Replacements in a minibinder against MazF

The target was the mRNA interferase MazF from endosymbiont DhMRE of Dentiscutata heterogama.

Target sequence: MASGEVKKGEVYLYWIGRKEARGSEIKKIRPGVVVFTDNLNKWNYRFIVAPITKRTKTFLDFEVPVIVNNKEGLAILDQIKTVDKSRLIKKLGKLTEKEMLMIREKIDLVFD

Starting binder, 72 residues: SIEEKAEEIGSLFVEYARESGSESDAKLVAFAAINEVARELRESGSDSAEEFLRRAIAELREEVRALRAANQ

Here is the predicted structure of the unmutated complex.
């Protein structure tokens, strides 16, 4: 479990839990950016995270190019998911304000 | 039903926007819920995920317009 306060824009290595057909959970670890923190105290210790992939050759409507620790990646916005703080393992870095603005603008445009 | 789920997400958007004062945060919360439902439909073998997406996005667009009009 990540210690300290988790802030919007921070990139974490995190657990992605999956259920196999037999009911057991396969845990996968992936980088992701925290795109939302709950300031209303309704979702304490829960965050919305967008996964980051290393595939940089495809630029779809729900993908935003990002750089984390000098490595290129894509934030995948149609795979955002609410996660508990307990799934956030290690801080890898932080996105720029420009990258975060691009993420928010892409989501906003879906509903214009 | 997918209609009920879409309506529930619209209600989530309205409640969150009212309580937070942030249309942008409410959109993000609602978008996460939309994508989670679509993912669940696909994983269950349902072929209704695309129709759900269309309905939920249309419902949310209506709620965004209503919120903006109320704030004029």
């Amino acid at each position: 479990m990540a210690s300290g306060e988790v802030k919007k824009g921070e990139v974490y290595l995190y657990w992605i839990g999956r259920k196999e057909a037999r009911g057991s959970e396969i845990k996968k670890i992936r980088p992701g950016v925290v795109v939302f923190t709950d300031n209303l105290n309704k979702w304490n210790y829960r965050f919305i995270v967008a996964p980051i992939t290393k595939r940089t050759k495809t630029f779809l409507d729900f993908e935003v190019p990002v750089i984390v620790n000098n490595k290129e990646g894509l934030a995948i916005l149609d795979q955002i998911k609410t996660v508990d703080k307990s799934r956030l393992i290690k801080k890898l870095g932080k996105l720029t304000e420009k990258e975060m603005l691009m993420i928010r603008e892409k989501i906003d445009l879906v509903f214009d | 039903s997918i209609e009920e789920k879409a309506e529930e997400i619209g209600s989530l958007f309205v409640e969150y926007a009212r309580e937070s004062g942030s249309e942008s945060d409410a959109k993000l919360v609602a978008f996460a819920a939309i994508n989670e439902v679509a993912r669940e439909l696909r994983e269950s073998g349902s072929d209704s995920a695309e129709e759900f997406l269309r309905r939920a996005i249309a419902e949310l667009r209506e709620e965004v317009r209503a919120l903006r009009a109320a704030n004029q």

Every structure and binding effect described here was computed, and none was measured.

1. The first mutant changed binder leucine 28 to isoleucine, in helix 2. The leucine had rested against target Val35, Phe36, Arg104 and Ile107. With this replacement, predicted binding went up. Ile28 touched target Ile48 and Ile107, while binder Asp25 gained a salt bridge to target Lys8 and binder Phe31 reached target Val110. The branched side chain may have let the helix settle better against this hydrophobic surface. The mutant became the working design.

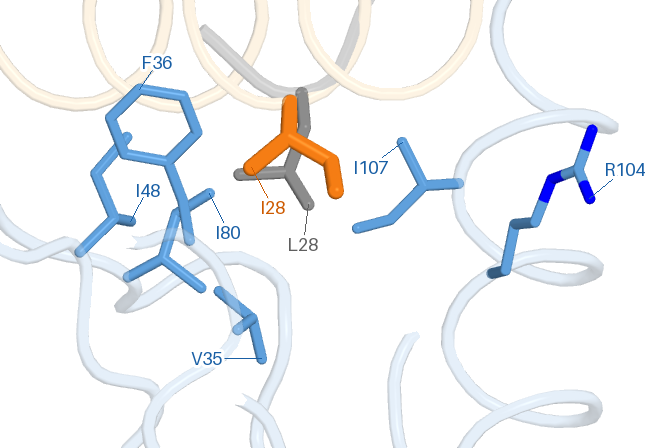
Binder leucine 28 to isoleucine near target Val35, Phe36, Ile48, Ile80, Arg104 and Ile107, with the old side chain gray, the new one orange and target residues blue. These views use one predicted model apiece and draw its polar contacts as dashes; only those that persist from model to model count as bonds in the text.

2. Binder glutamate 43 to isoleucine altered a helix 2 residue that had formed a salt bridge with target Arg18. This mutant was predicted to bind more tightly than the working design, and the replacement was kept. Ile43 made no lasting contact with the target, so the contacts did not explain the gain. The salt bridge was apparently dispensable.

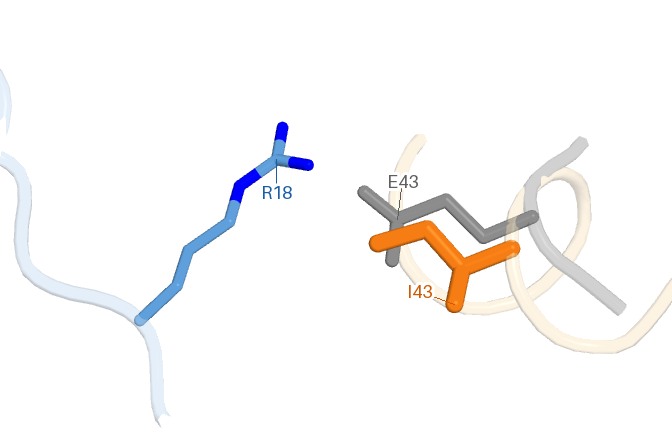
Binder glutamate 43 to isoleucine, with target Arg18.

3. Binder lysine 27 to glutamine and glutamate 36 to leucine were made together in helix 2. Lys27 had lain against target Asp108 and Phe111 and formed salt bridges with Asp108 and Asp112; Glu36 had hydrogen-bonded to the backbone of target Thr82. The computed verdict was strongly detrimental, and the pair was dropped. The mutant could not be placed reliably on the target. Either the lost positive charge or the lost hydrogen bond could have been responsible.

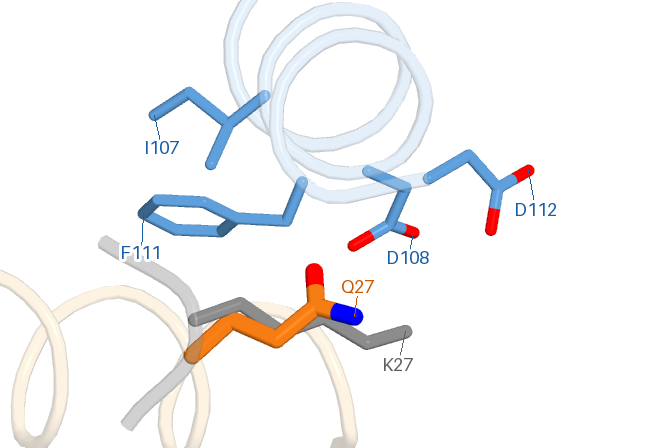
Binder lysine 27 to glutamine, with target Ile107, Asp108, Phe111 and Asp112.

4. Binder leucine 67 to tryptophan changed a helix 3 residue that had no persistent contact with the target. The replacement pushed predicted binding downward and was discarded. Trp67 made no lasting contact either, and binder Phe31 lost its touch on target Val110. Any effect was probably indirect, perhaps from the bulky ring disturbing the binder's own helices.

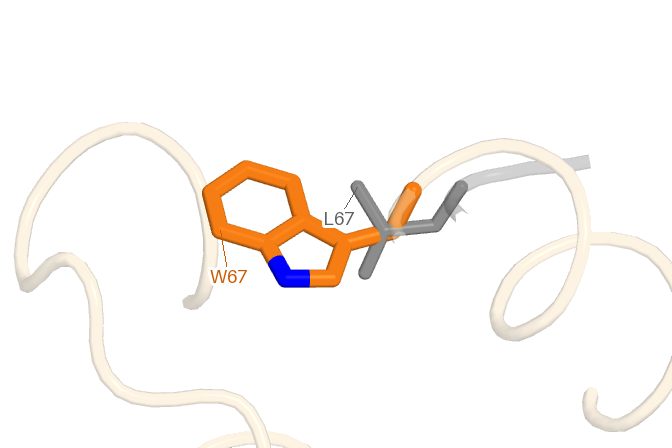
Binder leucine 67 to tryptophan, with no target residue near enough to draw.

5. Binder asparagine 35 to aspartate was tried in helix 2, where the asparagine had sat against target Asp78. The predicted binding outlook was strongly negative, and Asn35 stayed. No dependable bound arrangement emerged. The two side chains are nearly the same shape, so the likely cause was repulsion between the new carboxylate and that of target Asp78.

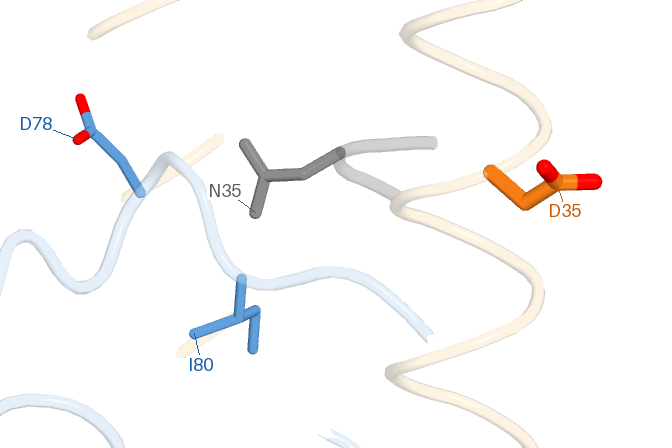
Binder asparagine 35 to aspartate, laid onto the earlier design's pose, with target Asp78 and Ile80.

6. Binder tyrosine 16 to methionine changed a helix 1 residue that lay against target Phe36 and Leu40 and, in the starting design, had hydrogen-bonded to target Asp38. The mutant showed a large loss of predicted affinity and was set aside. Met16 touched target Phe36 and Trp43, and the interface shifted. Binder Leu12, Glu15 and Ile28 picked up target Arg46, Trp43 and Val35, respectively, while binder Ser24, Lys27 and Ile28 let go of target Arg104, Asp112 and Ile107. Lacking both the ring and a polar tip, methionine may have failed to hold helix 1 in place.

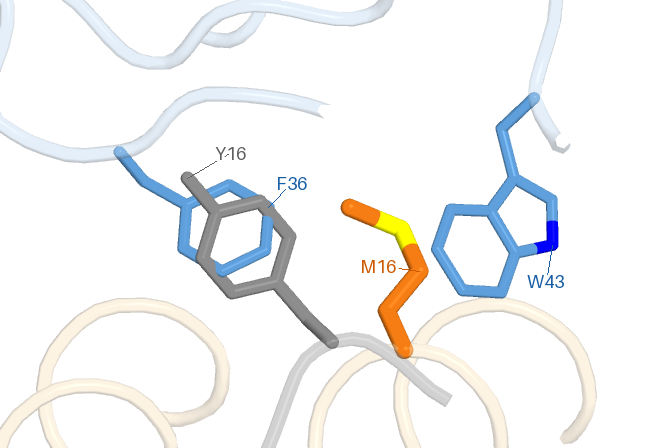
Binder tyrosine 16 to methionine, with the old binder laid onto the new pose, beside target Phe36 and Trp43.

7. Binder lysine 27 to phenylalanine replaced the side chain that lay along target Phe111 and paired with target Asp108 and Asp112. Predicted binding went down sharply, and the lysine was retained. The position of the mutant on the target was left uncertain. An aromatic ring might have suited Phe111, but it offered no charge to the aspartates, which probably mattered more.

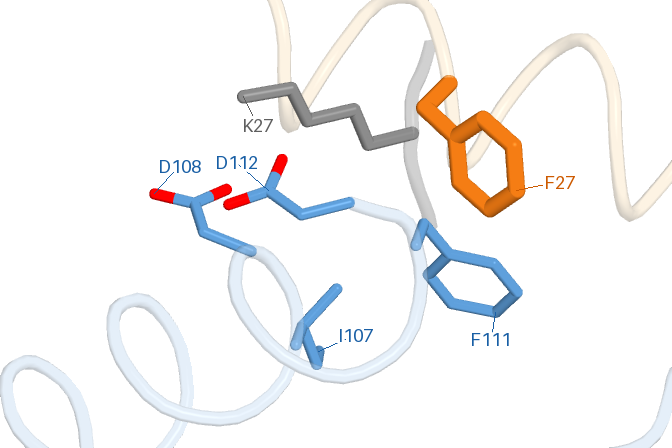
Binder lysine 27 to phenylalanine, with target Ile107, Asp108, Phe111 and Asp112.

8. Binder leucine 60 to valine shortened a helix 3 side chain that touched target Phe111. The mutant was predicted to bind more tightly than the working design and took its place. Val60 still touched Phe111, and binder Lys27 lost its salt bridge to target Asp112, which therefore seemed unnecessary. No added contact accounted for the gain, though the smaller residue may have left more room for the ring of Phe111.

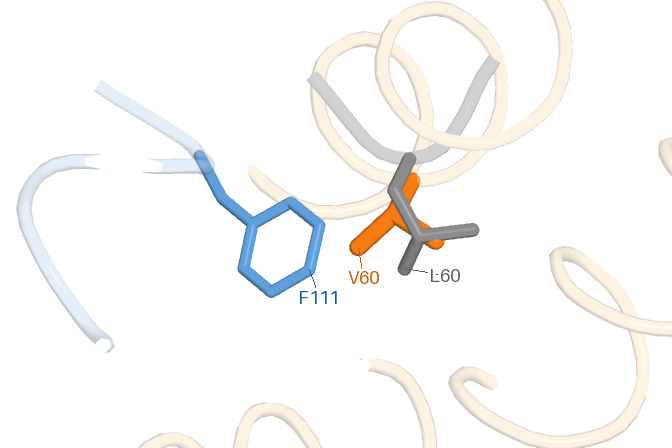
Binder leucine 60 to valine, with target Phe111.

9. Binder isoleucine 34 to valine, in helix 2, was combined with isoleucine 57 to tyrosine, in helix 3. Both isoleucines had touched target Phe111, and Ile57 had also touched Val110. The pair was computed to be detrimental and was not kept. Tyr57 held both of its target neighbours, Val34 fell out of regular contact, and binder Glu19 no longer leaned on target Lys42. Either a gap at position 34 or crowding at 57 could have spoiled the fit around Phe111.

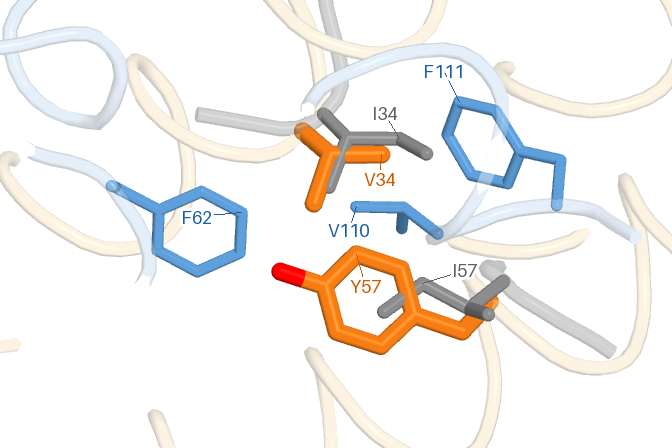
Binder isoleucine 57 to tyrosine and isoleucine 34 to valine, with target Phe62, Val110 and Phe111.

10. Binder arginine 61 to methionine changed a helix 3 residue that hydrogen-bonded to the backbone of target Val110 and lay against Phe111. This drove predicted binding far downward, so Arg61 remained. Met61 kept the Phe111 contact but lost the hydrogen bond, and binder Glu19 lost its salt bridge with target Lys42. Hydrophobic contact alone seemed insufficient here; the arginine's polar head probably anchored the binder to the target's backbone.

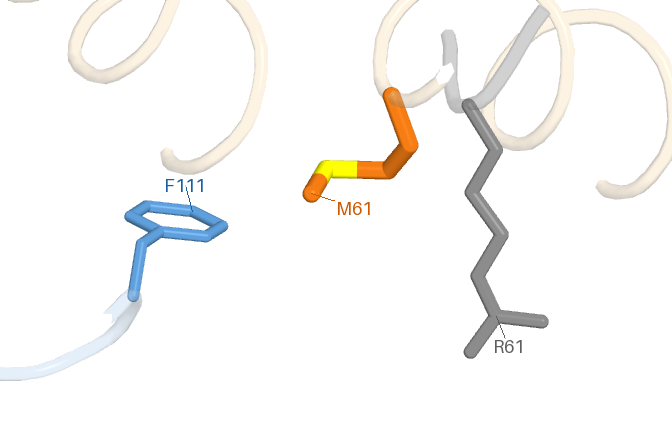
Binder arginine 61 to methionine, with the old binder laid onto the new pose, beside target Phe111.

11. Binder leucine 12 to methionine was made in helix 1, where the leucine had no consistent target partner. The outlook for predicted binding was neutral, and the working design stood. Met12 reached target Trp43, but a flexible side chain at the edge of the interface apparently added little.

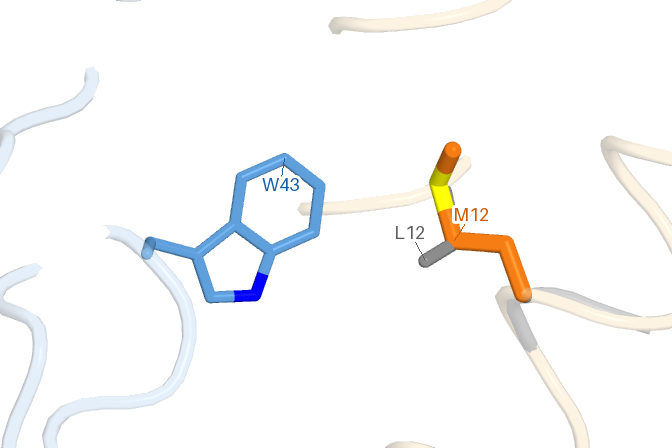
Binder leucine 12 to methionine, with target Trp43.

12. Binder lysine 27 to glutamine was next tested alone. The lysine had been touching target Phe111 and forming a salt bridge with Asp108. The result was a large loss in predicted affinity, and the mutant was dropped. Gln27 kept only the Phe111 contact. This replacement could by itself account for the outcome of mutant 3, leaving the effect of binder Leu36 unknown. Together with the phenylalanine result, it suggested that position 27 needed a positive charge facing target Asp108.

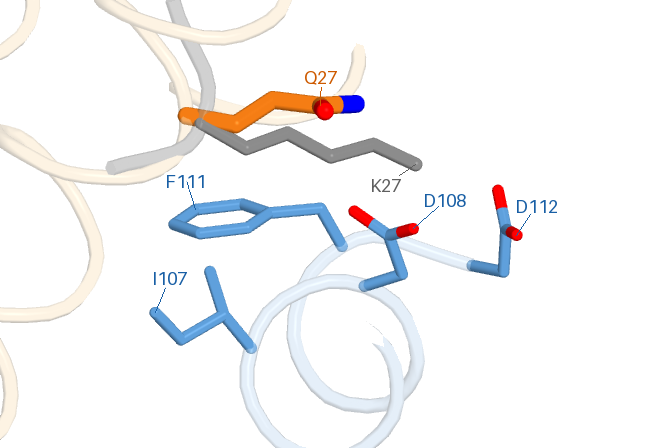
Binder lysine 27 to glutamine, with target Ile107, Asp108, Phe111 and Asp112.

13. Binder phenylalanine 31 to tryptophan and alanine 32 to asparagine were made together in helix 2. Phe31 had nestled among target Phe62, Leu77, Asp78, Ile80, Ile107, Val110 and Phe111, and Ala32 had touched target Ile48 and Ile80. Predicted binding went up, and both replacements entered the working design.

Trp31 occupied much the same pocket and hydrogen-bonded to the backbone of target Leu77. Asn32 kept the alanine's contacts, added target Lys81, and hydrogen-bonded to the Lys81 backbone and to Thr82. Binder Asp25 gained a salt bridge with target Arg104, while binder Glu19 eased off target Lys42. The indole and the amide probably satisfied polar groups bordering a hydrophobic patch, but neither replacement could be credited separately.

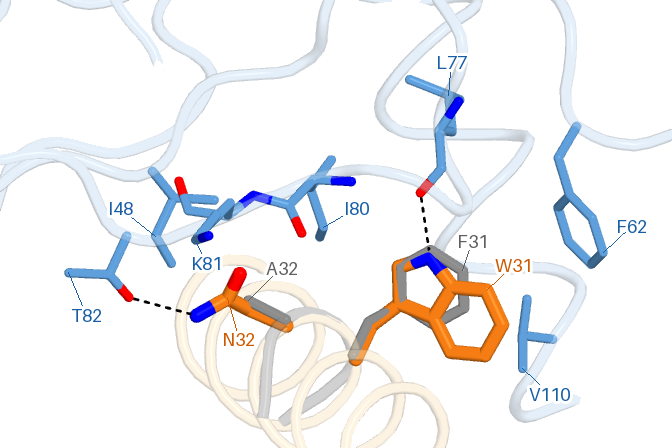
Binder phenylalanine 31 to tryptophan and alanine 32 to asparagine, with target Ile48, Phe62, Leu77, Ile80, Lys81, Thr82 and Val110.

14. Binder isoleucine 57 to valine trimmed the helix 3 residue that touched target Val110 and Phe111. The mutant was predicted to bind about as tightly as the working design, which kept Ile57. Val57 preserved both contacts, and binder Ile28 gained one with target Phe36. The extra carbon of isoleucine seemed to matter little.

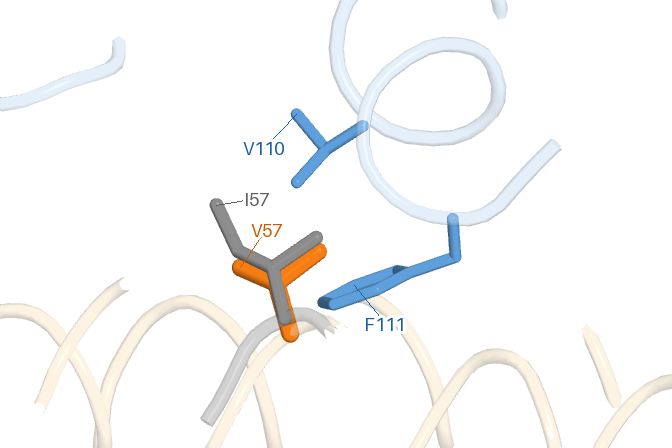
Binder isoleucine 57 to valine, with target Val110 and Phe111.

15. Binder glutamate 36 to glutamine neutralized the helix 2 residue that hydrogen-bonded to the backbone of target Thr82. The computed effect was inconsequential, and the replacement was not adopted. Gln36 only grazed Thr82; binder Asn32 lost its packing against target Lys81, and binder Ile28 gained target Phe36. Neither the charge nor the hydrogen bond appeared essential in this design.

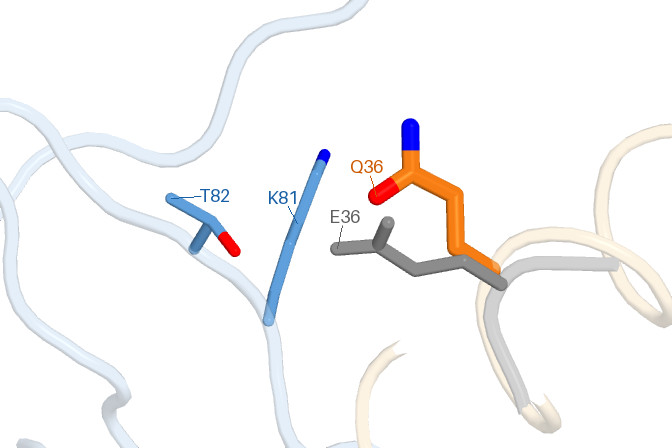
Binder glutamate 36 to glutamine, with target Lys81 and Thr82.

16. Binder valine 60 to leucine restored the original helix 3 residue where the valine had touched target Phe111. It pushed predicted binding downward, so Val60 stayed. Leu60 also touched Phe111, and binder Ile28 gained target Ile48, but binder Ile57 lost its contact with Phe111. This agreed with mutant 8 and suggested that the longer leucine crowded the ring away from its other partners.

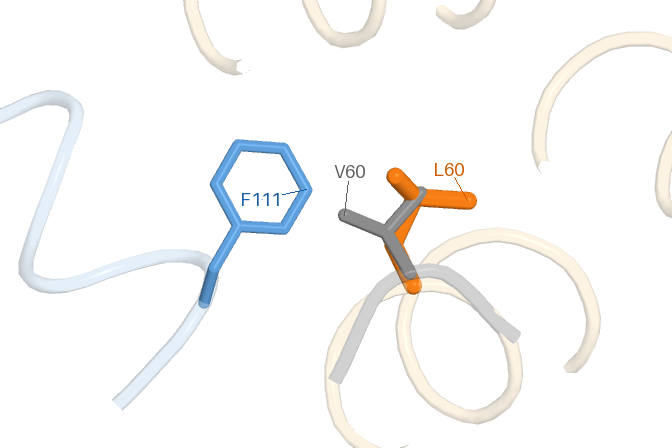
Binder valine 60 to leucine, with target Phe111.

17. Binder tyrosine 16 to arginine replaced the helix 1 ring that rested on target Phe36 and Leu40 and hydrogen-bonded to Asp38. The predicted outlook was neutral, and Tyr16 was retained. Arg16 gave up the hydrophobic contacts but formed a salt bridge with target Asp38, which may have compensated. Since methionine had fared much worse, a long side chain able to pair with Asp38 seemed more important than the ring itself.

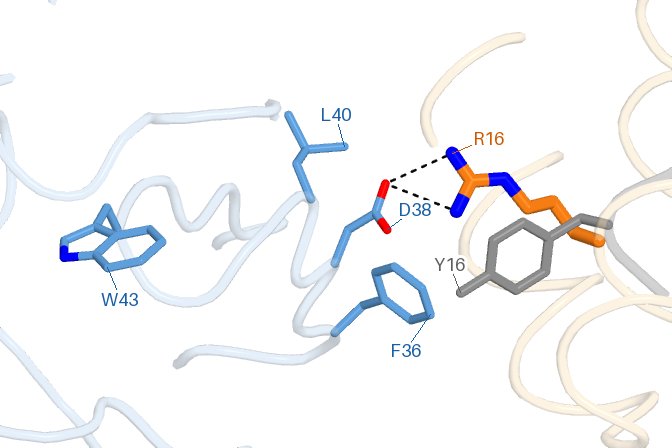
Binder tyrosine 16 to arginine, with target Phe36, Asp38, Leu40 and Trp43.

The best design overall was mutant 13. It carried leucine 28 to isoleucine, phenylalanine 31 to tryptophan, alanine 32 to asparagine, glutamate 43 to isoleucine and leucine 60 to valine. It was predicted to bind far better than the starting binder, with a confidently modelled interface.

Final sequence: SIEEKAEEIGSLFVEYARESGSESDAKIVAWNAINEVARELRISGSDSAEEFLRRAIAEVREEVRALRAANQ

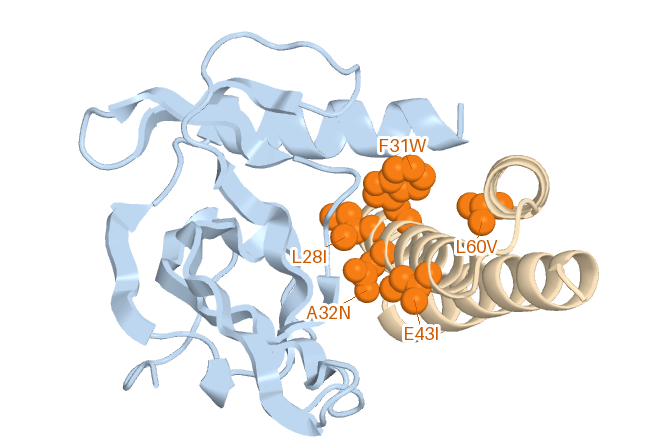
The whole final complex, with the target pale blue, the binder pale orange and the side chains that differ from the start shown as orange spheres.

The predictions favored a binder whose helix 2 covered the target's hydrophobic surface, with isoleucine at 28 against target Ile107 and, tested only as a pair, tryptophan at 31 and asparagine at 32 bonding to target Leu77, Lys81 and Thr82. Around target Phe111 they favored modest aliphatic side chains on the binder: isoleucine at 34, isoleucine or valine at 57, and valine over leucine at 60. The binder's polar anchors appeared to be Lys27 for target Asp108, Arg61 for the backbone of target Val110, and tyrosine or arginine at 16 for target Asp38. Binder positions 12 and 36 tolerated conservative changes, and isoleucine was preferred to glutamate at 43 for reasons that remained unclear.

The predictions argued most strongly against removing the charge at binder position 27, putting methionine at 16 or 61, or placing an acid at 35 beside target Asp78. Tryptophan at 67 and the combination of valine at 34 with tyrosine at 57 were also disfavored.